# Changes to a minibinder for a phage head closure protein

Target, a phage head closure protein from Macrococcus: MFSNKDYTDEFPHNITVTRSSTTIDKTKYPYTDTTTSITHDLTGFMDTPETSEKESYKNMEKTLSRQLYLPYGSDIKSTDTVTFENVKYRIIGDIEDQGGQHEVIKIPLNRI

Starting design, a 67-residue minibinder: SRIYLENSNGQEFVIDFNSDGTVTITYEKDGRTQTETIPYSELEDKIEELIGADVSEFRSVFESAQQ

In silico complex, binder last:
Amino acid sequence: MFSNKDYTDEFPHNITVTRSSTTIDKTKYPYTDTTTSITHDLTGFMDTPETSEKESYKNMEKTLSRQLYLPYGSDIKSTDTVTFENVKYRIIGDIEDQGGQHEVIKIPLNRI
Amino acid sequence: SRIYLENSNGQEFVIDFNSDGTVTITYEKDGRTQTETIPYSELEDKIEELIGADVSEFRSVFESAQQ
């Protein structure tokens, strides 16, 4: 039924991820910092968090706007910026392997 | 798969990862669109030459896009 290569039923959304790095620009003197950004797409599920989840984050003085679910092994890091439907989000908590099953990772997001 | 790369100097690159193990890099030079297809193994060196900056921190993104 579901192949390992077909995520459409579980992961229907196109998720855009932006990663930035600051390095020394060596093309001219004096050397300066330059910031390079890479943007790539992942397939995932952008979900609305439960009220209890929002309250847990609120108790930690954080605002939880969305819960993002991605296949395990998706290339995402805590410092990345997430964009979905032209709305930007910051990752506000640990990227968790859901249930330790190596199938789905769960990523808490706050709208920027 | 496709990734986009840009830097604070305003340079922008579109990198397409082809199923045959090559990558196609599209960018502007002197107001003209350049399109180059090279083996994946040459990608990091080519991008570093074009932007003058180390991109090894993005290696995992390149590897993921290659798959």
């Amino acid at each position: 039924m579901f192949s390992n290569k077909d995520y459409t039923d579980e992961f229907p959304h196109n998720i855009t991820v932006t990663r930035s790095s600051t390095t020394i620009d060596k093309t001219k003197y004096p050397y300066t910092d330059t910031t390079t950004s890479i943007t790539h797409d992942l397939t995932g599920f952008m979900d609305t968090p439960e009220t209890s989840e929002k309250e847990s984050y609120k108790n930690m003085e954080k605002t939880l706007s969305r819960q993002l679910y991605l296949p395990y092994g998706s290339d995402i890091k805590s410092t990345d910026t997430v964009t979905f439907e032209n709305v930007k989000y910051r990752i506000i908590g640990d990227i968790e392997d859901q249930g330790g099953q190596h199938e789905v990772i769960k990523i808490p997001l706050n709208r920027i | 798969s496709r990734i986009y790369l840009e830097n604070s100097n305003g340079q922008e690159f579109v990198i397409d990862f082809n199923s045959d193990g090559t990558v196609t890099i599209t960018y502007e030079k002197d107001g003209r669109t350049q399109t180059e297809t090279i083996p994946y193994s040459e990608l990091e060196d080519k991008i570093e030459e074009l932007i003058g900056a180390d991109v090894s921190e993005f290696r995992s993104v390149f590897e993921s896009a290659q798959q």

The site lies on the target's strands at Arg19 to Ser21 and Thr35 to His40, with Asp75 in a nearby loop. The binder's first strand pairs with the target's backbone at Thr35, Ser37 and Thr39, while its second helix lies over Arg19, Ser21 and Ile38. All structures and binding effects here are computed, and none has been measured.

Each variant is made from the template, the best design so far, and compared with it.

## S8D/V61I

With S8D/V61I, the modelled interaction gets stronger. In the loop after the binder's first strand, Asp8 keeps serine's hydrogen bonds to the backbone of target Thr35. It adds a hydrogen bond to Thr34 and packs against both threonines. On the helix, Ile61 meets the same target residues as valine (Arg19, Ile38, His40 and Asp75), perhaps filling the space better with its extra carbon. Either change could be responsible, and both enter the template.

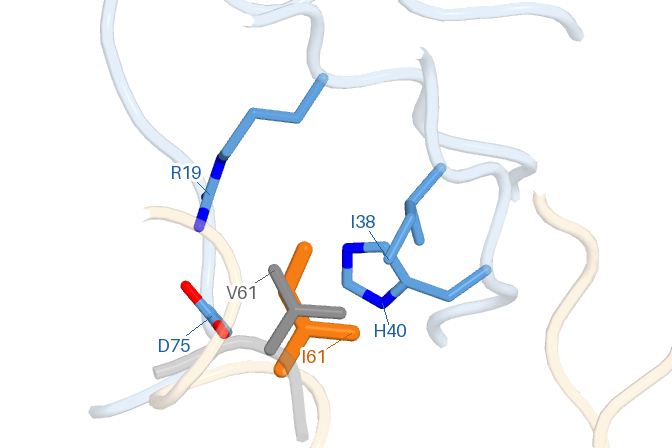
V61I beside target Arg19, Ile38, His40 and Asp75, with the old side chain in gray, the new one in orange and target residues in blue. Dashes in these pictures mark polar contacts in a single prediction; some don't hold up in repeat predictions, and the text doesn't count them.

## I3W/N9D

I3W/N9D scores far below the template, and no reliable bound arrangement emerges. Binder Ile3 normally rests against target Ile38 and His40, where tryptophan's large rings may not fit. Asn9 only grazes target Thr34, although a new negative charge next to Asp8 could also cost something.

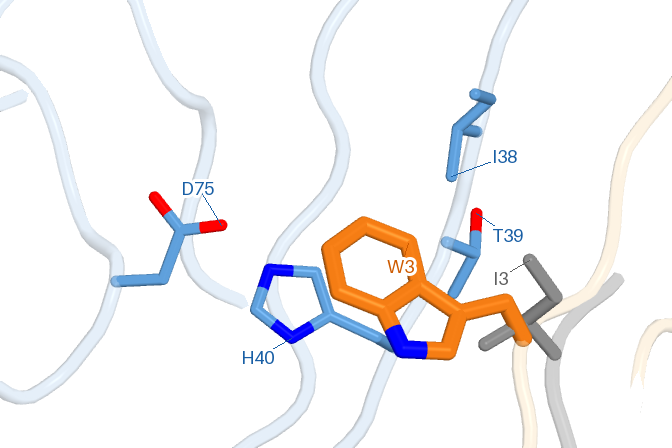
I3W with target Ile38, Thr39, His40 and Asp75.

## L5I/F58M

For L5I/F58M, predicted affinity is much lower. Binder Leu5 spans target Thr36 and Ile38, whereas isoleucine, branching closer to the backbone, reaches only Ile38. Met58 keeps Thr36 and Ile38 but loses the phenylalanine's contacts with Arg19, Ser20, Ser21 and Ser37. Both replacements are hydrophobic, so shape and coverage seem to matter here.

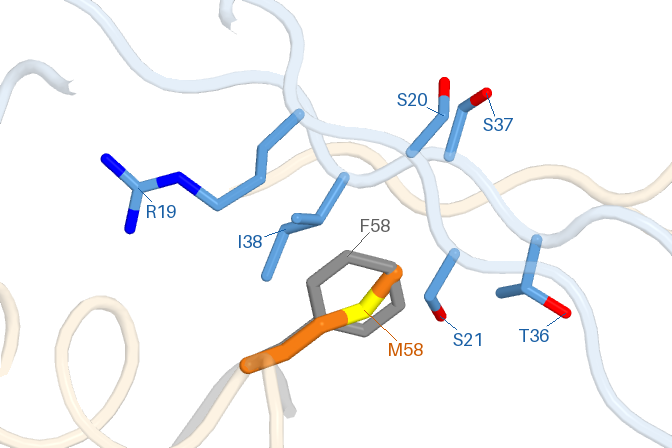
F58M among target Arg19 to Ser21 and Thr36 to Ile38.

## D8E/G52Q

D8E/G52Q comes out about level in the prediction, so the template stays. The longer Glu8 holds the backbone bonds to target Thr35 but gives up the Thr34 hydrogen bond and the packing on Thr35. Binder Gly52 skims target Ile24 to Thr27, and glutamine skims only Thr27. Binder Ile51 gains contact with target Thr36, which may offset the losses.

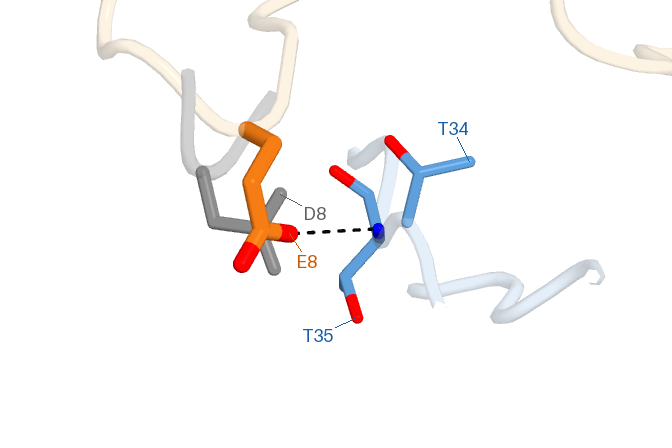
D8E next to target Thr34 and Thr35.

## I3Q/I61N

The I3Q/I61N variant is expected to be a much weaker binder. Both isoleucines pack against target Ile38 and His40, and both polar replacements lose His40. Asn61 gains a hydrogen bond to Arg19, but target Asp75 loses its bonds to binder Ser60 and the backbone at 61. The new bond appears to be poor compensation for disturbing the hydrophobic cluster.

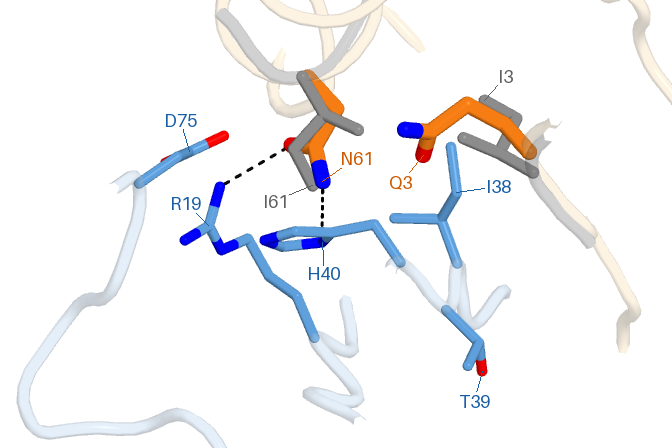
I61N and I3Q with target Arg19, Ile38, Thr39, His40 and Asp75.

## L5R/S60P

L5R/S60P falls far behind in the prediction and cannot be placed on the target with confidence. Arginine brings a charge to where binder Leu5 covers target Thr36 and Ile38. Proline removes Ser60's hydrogen bond to target Asp75 and may distort the helix. Either could be enough.

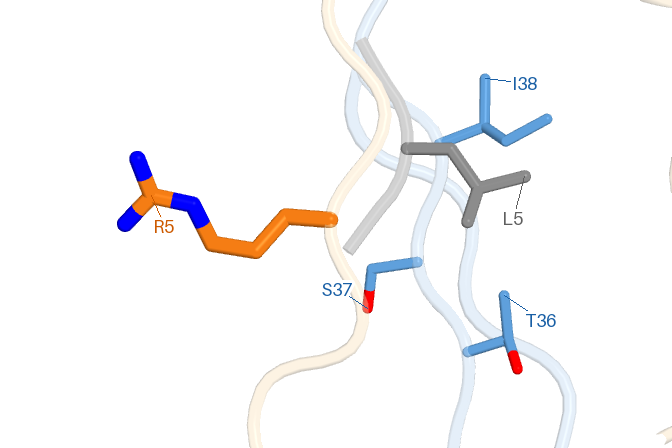
L5R, overlaid on the template's pose, near target Thr36, Ser37 and Ile38.

## Y4F/S64N

For Y4F/S64N, predicted affinity is higher. Binder position 4 pairs with target Thr39 through its backbone, with or without the tyrosine hydroxyl. On the helix, Ser64 is only just in contact with target Asp75, while the longer Asn64 hydrogen-bonds to it, as suits an amide facing a carboxylate. Binder Asn9 also gains a bond to target Asp25. These bonds may explain the gain, and both changes are carried forward.

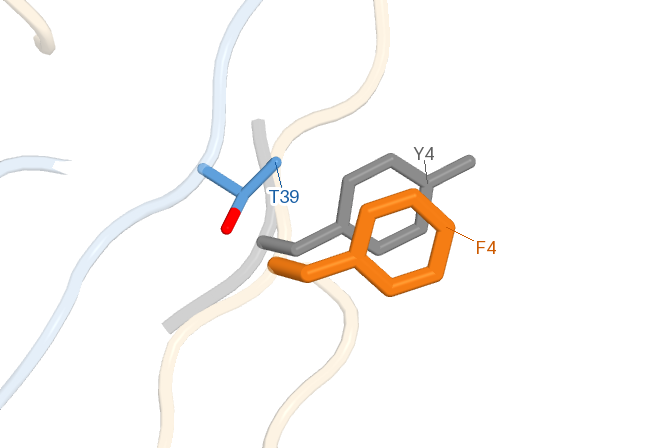
Y4F alongside target Thr39.

## G52A/E57G

With G52A/E57G, the modelled interaction gets far weaker, leaving no dependable pose. In the current template, binder Gly52 makes a backbone hydrogen bond with target Lys26, and Glu57 packs against and hydrogen-bonds to Ser21. Glycine at 57 removes that side chain and tends to loosen a helix. Since position 52 accepts glutamine in an earlier template, E57G is the likelier cause, though it is not isolated.

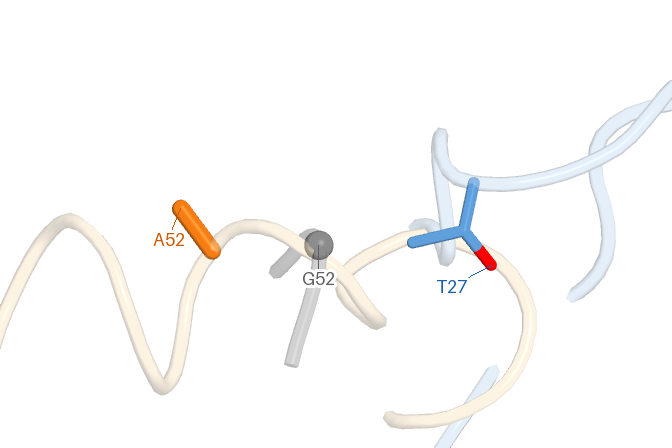
G52A, overlaid on the template's pose, near target Thr27.

## E57L/F58K

E57L/F58K scores far below the template, and its placement on the target is uncertain. Leucine cannot reproduce binder Glu57's hydrogen bond to target Ser21. Lysine replaces the broad ring of Phe58 with a flexible, charged chain, probably ill suited to lying between hydrophobic Ile38 and positive Arg19 on the target.

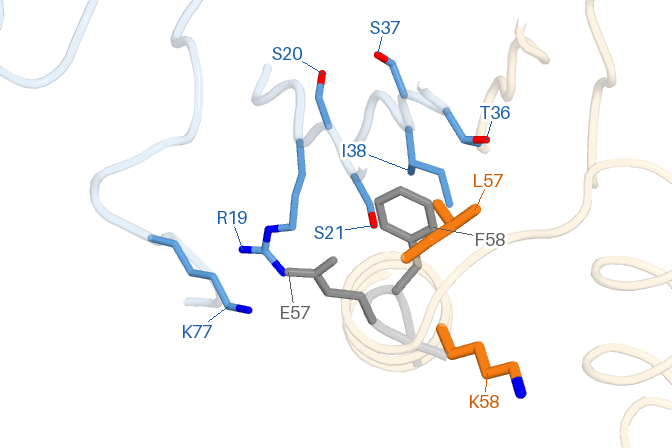
F58K and E57L, overlaid on the template's pose, with target Arg19 to Ser21, Thr36 to Ile38 and Lys77.

## E6D

The E6D variant is expected to be a stronger binder and becomes the template. In the binder's first strand, glutamate and aspartate both pair with target Ser37 through the backbone. The side chain keeps its charge and shortens by one carbon. This change alone produces the gain, but the contacts do not show why.

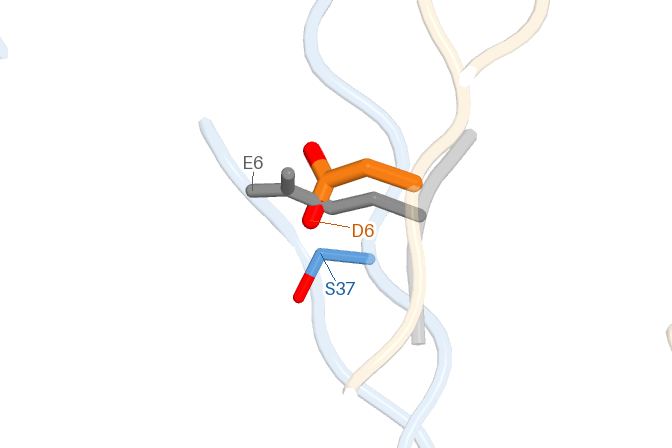
E6D opposite target Ser37.

## I3L/L5H

I3L/L5H comes out far behind in the prediction. The binder's strand slips by one residue. Leu3 and His5 now pair with the backbone of target Thr39 and Ser37, displacing Phe4 and Asp6, and Asp8 loses its pairing with Thr35. Binder Arg2 takes over the packing on Ile38 and His40, and Phe4 also meets Ile38. The original side chains at 3 and 5 probably help hold the strand in register.

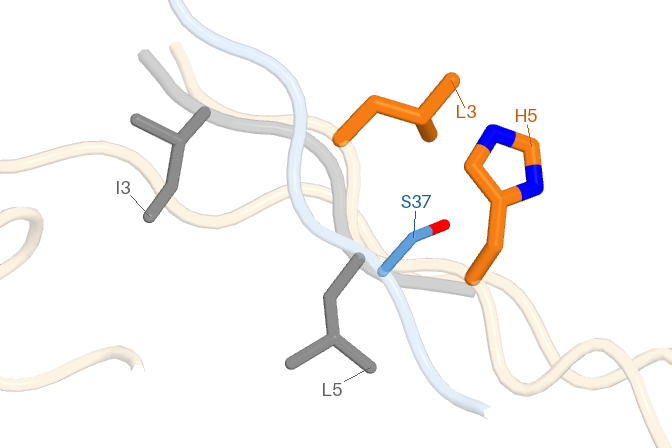
I3L and L5H near target Ser37, with the earlier binder overlaid on the variant's pose.

## I3V

With I3V, predicted affinity is lower. Valine retains the contact with target Ile38 but, one carbon smaller, no longer reaches His40. As the only change, it suggests that binder position 3 needs isoleucine's reach to cover both.

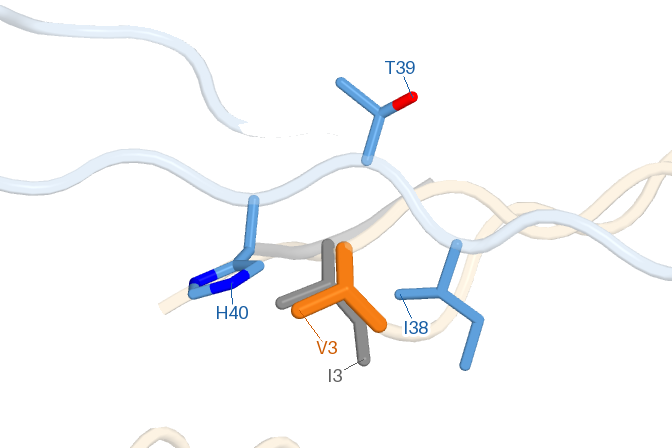
I3V with target Ile38, Thr39 and His40.

## N7Q/S60N

N7Q/S60N scores below the template. At the end of the binder's strand, Gln7 keeps asparagine's packing on target Thr36 and adds a hydrogen bond to it. On the helix, Asn60 loses serine's hydrogen bond to target Asp75 and hardly meets that residue. The bond lost may be worth more than the one gained, though the two effects cannot be separated.

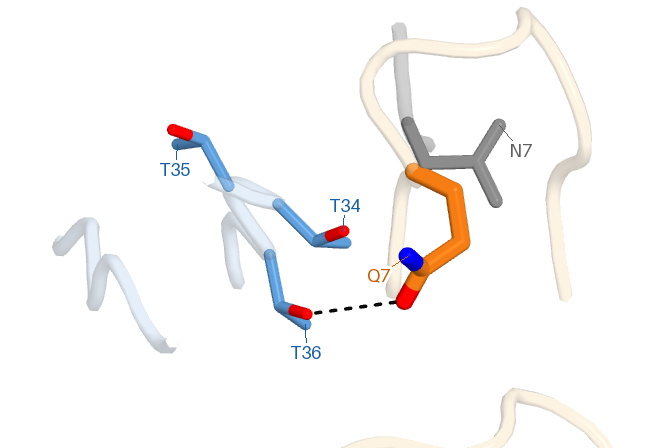
N7Q beside target Thr34, Thr35 and Thr36.

## L5E/N64E

L5E/N64E is expected to be a far weaker binder, and no convincing complex is found. Glu5 puts a charge where leucine covers target Thr36 and Ile38. Glu64 replaces a hydrogen-bond donor to target Asp75 with a carboxylate that would probably repel it. Both are plausible causes.

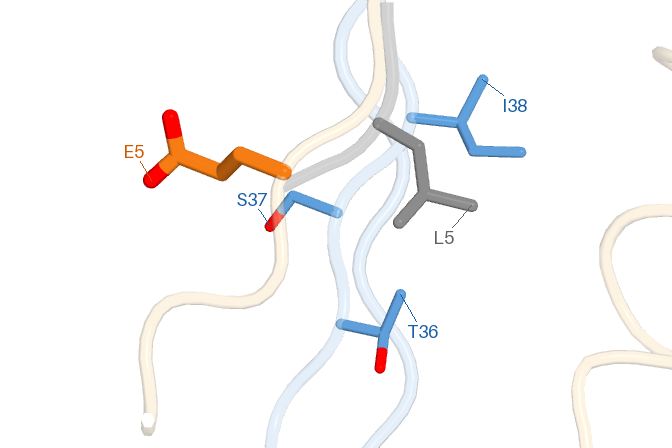
L5E, overlaid on the template's pose, near target Thr36, Ser37 and Ile38.

## I3V/D8N

With I3V/D8N, the modelled interaction gets weaker. Binder Val3 again loses target His40. Asn8 reproduces aspartate's present contacts, packing on target Thr34 and Thr35 and bonding to the Thr35 backbone, while binder Ser60 gains a hydrogen bond to target Arg19. The result resembles I3V alone, so valine probably accounts for it.

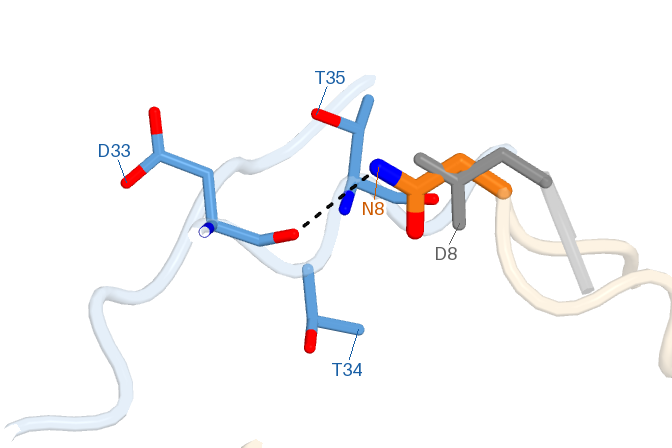
D8N with target Asp33, Thr34 and Thr35.

## I61R

For I61R, predicted affinity is far lower, and the binder has no well-defined position on the target. Ile61 sits against target Arg19, Ile38 and His40, with its backbone bonded to Asp75. Although that aspartate is close, arginine would put a long, charged side chain into a hydrophobic contact beside another arginine. This one change is enough, and the position appears to need a compact nonpolar residue.

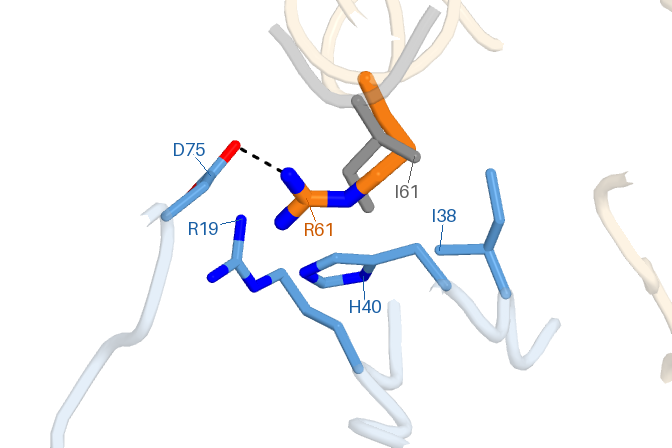
I61R among target Arg19, Ile38, His40 and Asp75.

## F4Y

F4Y scores about the same as the template, which keeps phenylalanine. Restoring the hydroxyl leaves the backbone pairing with target Thr39 intact. Either ring seems to serve at binder position 4, which points to S64N as the likelier source of the gain from Y4F/S64N.

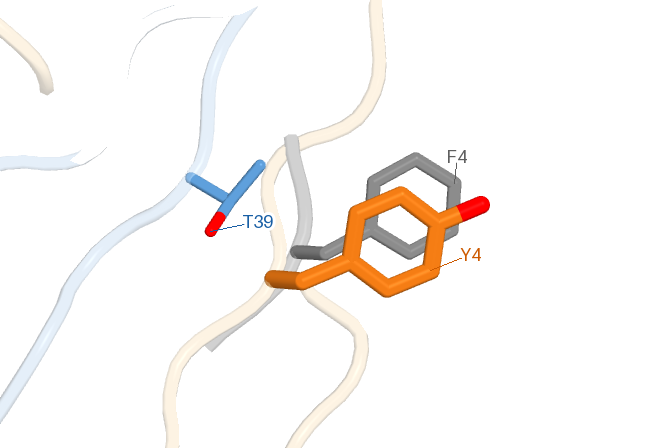
F4Y alongside target Thr39.

## D8N

With D8N alone, predicted affinity is essentially unchanged, and Asp8 stays. Asparagine keeps the packing on target Thr34 and Thr35 and the backbone pairing with Thr35, and adds a bond to the Asp33 backbone. Binder Asn7 and Ala53 also meet Thr34. These additions bring no clear benefit, and the negative charge at position 8 appears dispensable.

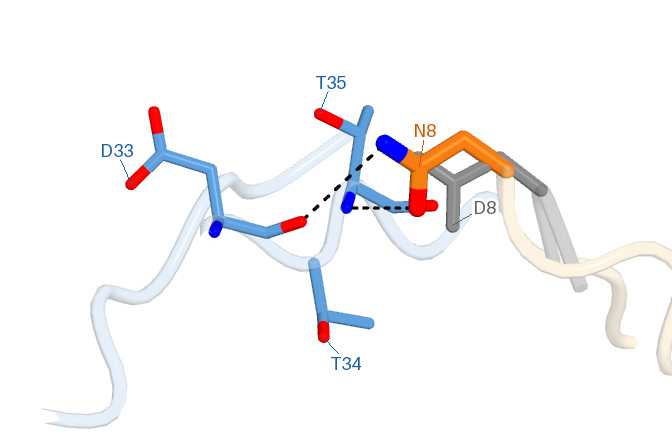
D8N next to target Asp33, Thr34 and Thr35.

## D54S/S60Y

D54S/S60Y comes out behind in the prediction. Binder position 54 only brushes target Thr23 with either side chain. Tyr60 leans against target Asp75 without serine's hydrogen bond, and the bond from the Ile61 backbone to Asp75 also disappears. Binder Ala53 gains contact with target Thr34, but the disruption around Asp75 probably outweighs it.

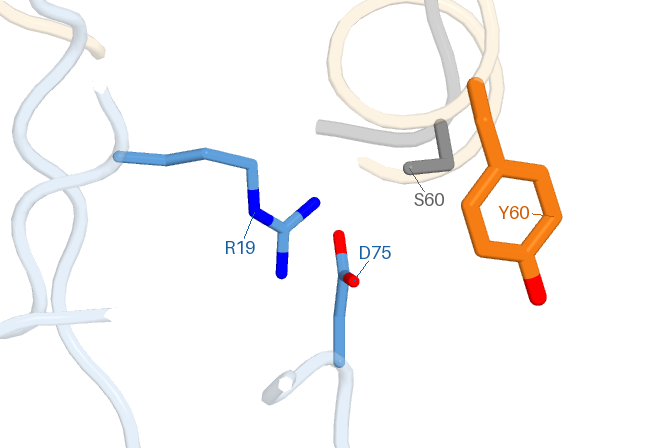
S60Y near target Arg19 and Asp75.

## The final design

The best design is the template carrying Y4F/E6D/S8D/V61I/S64N. It has a confidently modelled interface and is expected to be a much stronger binder than the starting design.

Final sequence: SRIFLDNDNGQEFVIDFNSDGTVTITYEKDGRTQTETIPYSELEDKIEELIGADVSEFRSIFENAQQ

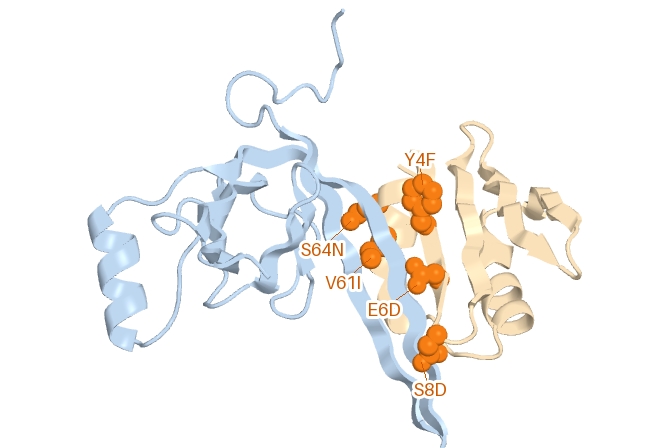
The final complex, with the target in pale blue, the binder in pale orange and the side chains that differ from the start as orange spheres.

## What this target wants

The predictions favor a binder strand held in register, with positions 4, 6 and 8 pairing with the backbone of target Thr39, Ser37 and Thr35. These positions allow some variety: phenylalanine or tyrosine at 4, and aspartate, asparagine or apparently glutamate at 8. At 6, aspartate is preferred to glutamate.

The predictions are stricter about the hydrophobic cluster around target Ile38. They favor Ile3 reaching His40, Leu5 reaching Thr36, the broad ring of Phe58 extending to Arg19 through Ser21, and Ile61 against Arg19 and His40. Binder Phe62 also packs on Ile38 but is untested. At the rim, they favor hydrogen bonds from binder Glu57 to target Ser21, and from Ser60, Asn64 and the Ile61 backbone to target Asp75.

The changes to avoid are polar or charged residues in the cluster, hydrophobic replacements that lose reach or add much bulk, glycine or proline in the helix, and larger side chains at 60 or acidic ones at 64. Much of this evidence comes from paired changes, with only I3V and I61R isolating a loss. Across these predictions, an extra hydrogen bond does not make up for losing the fit around Ile38.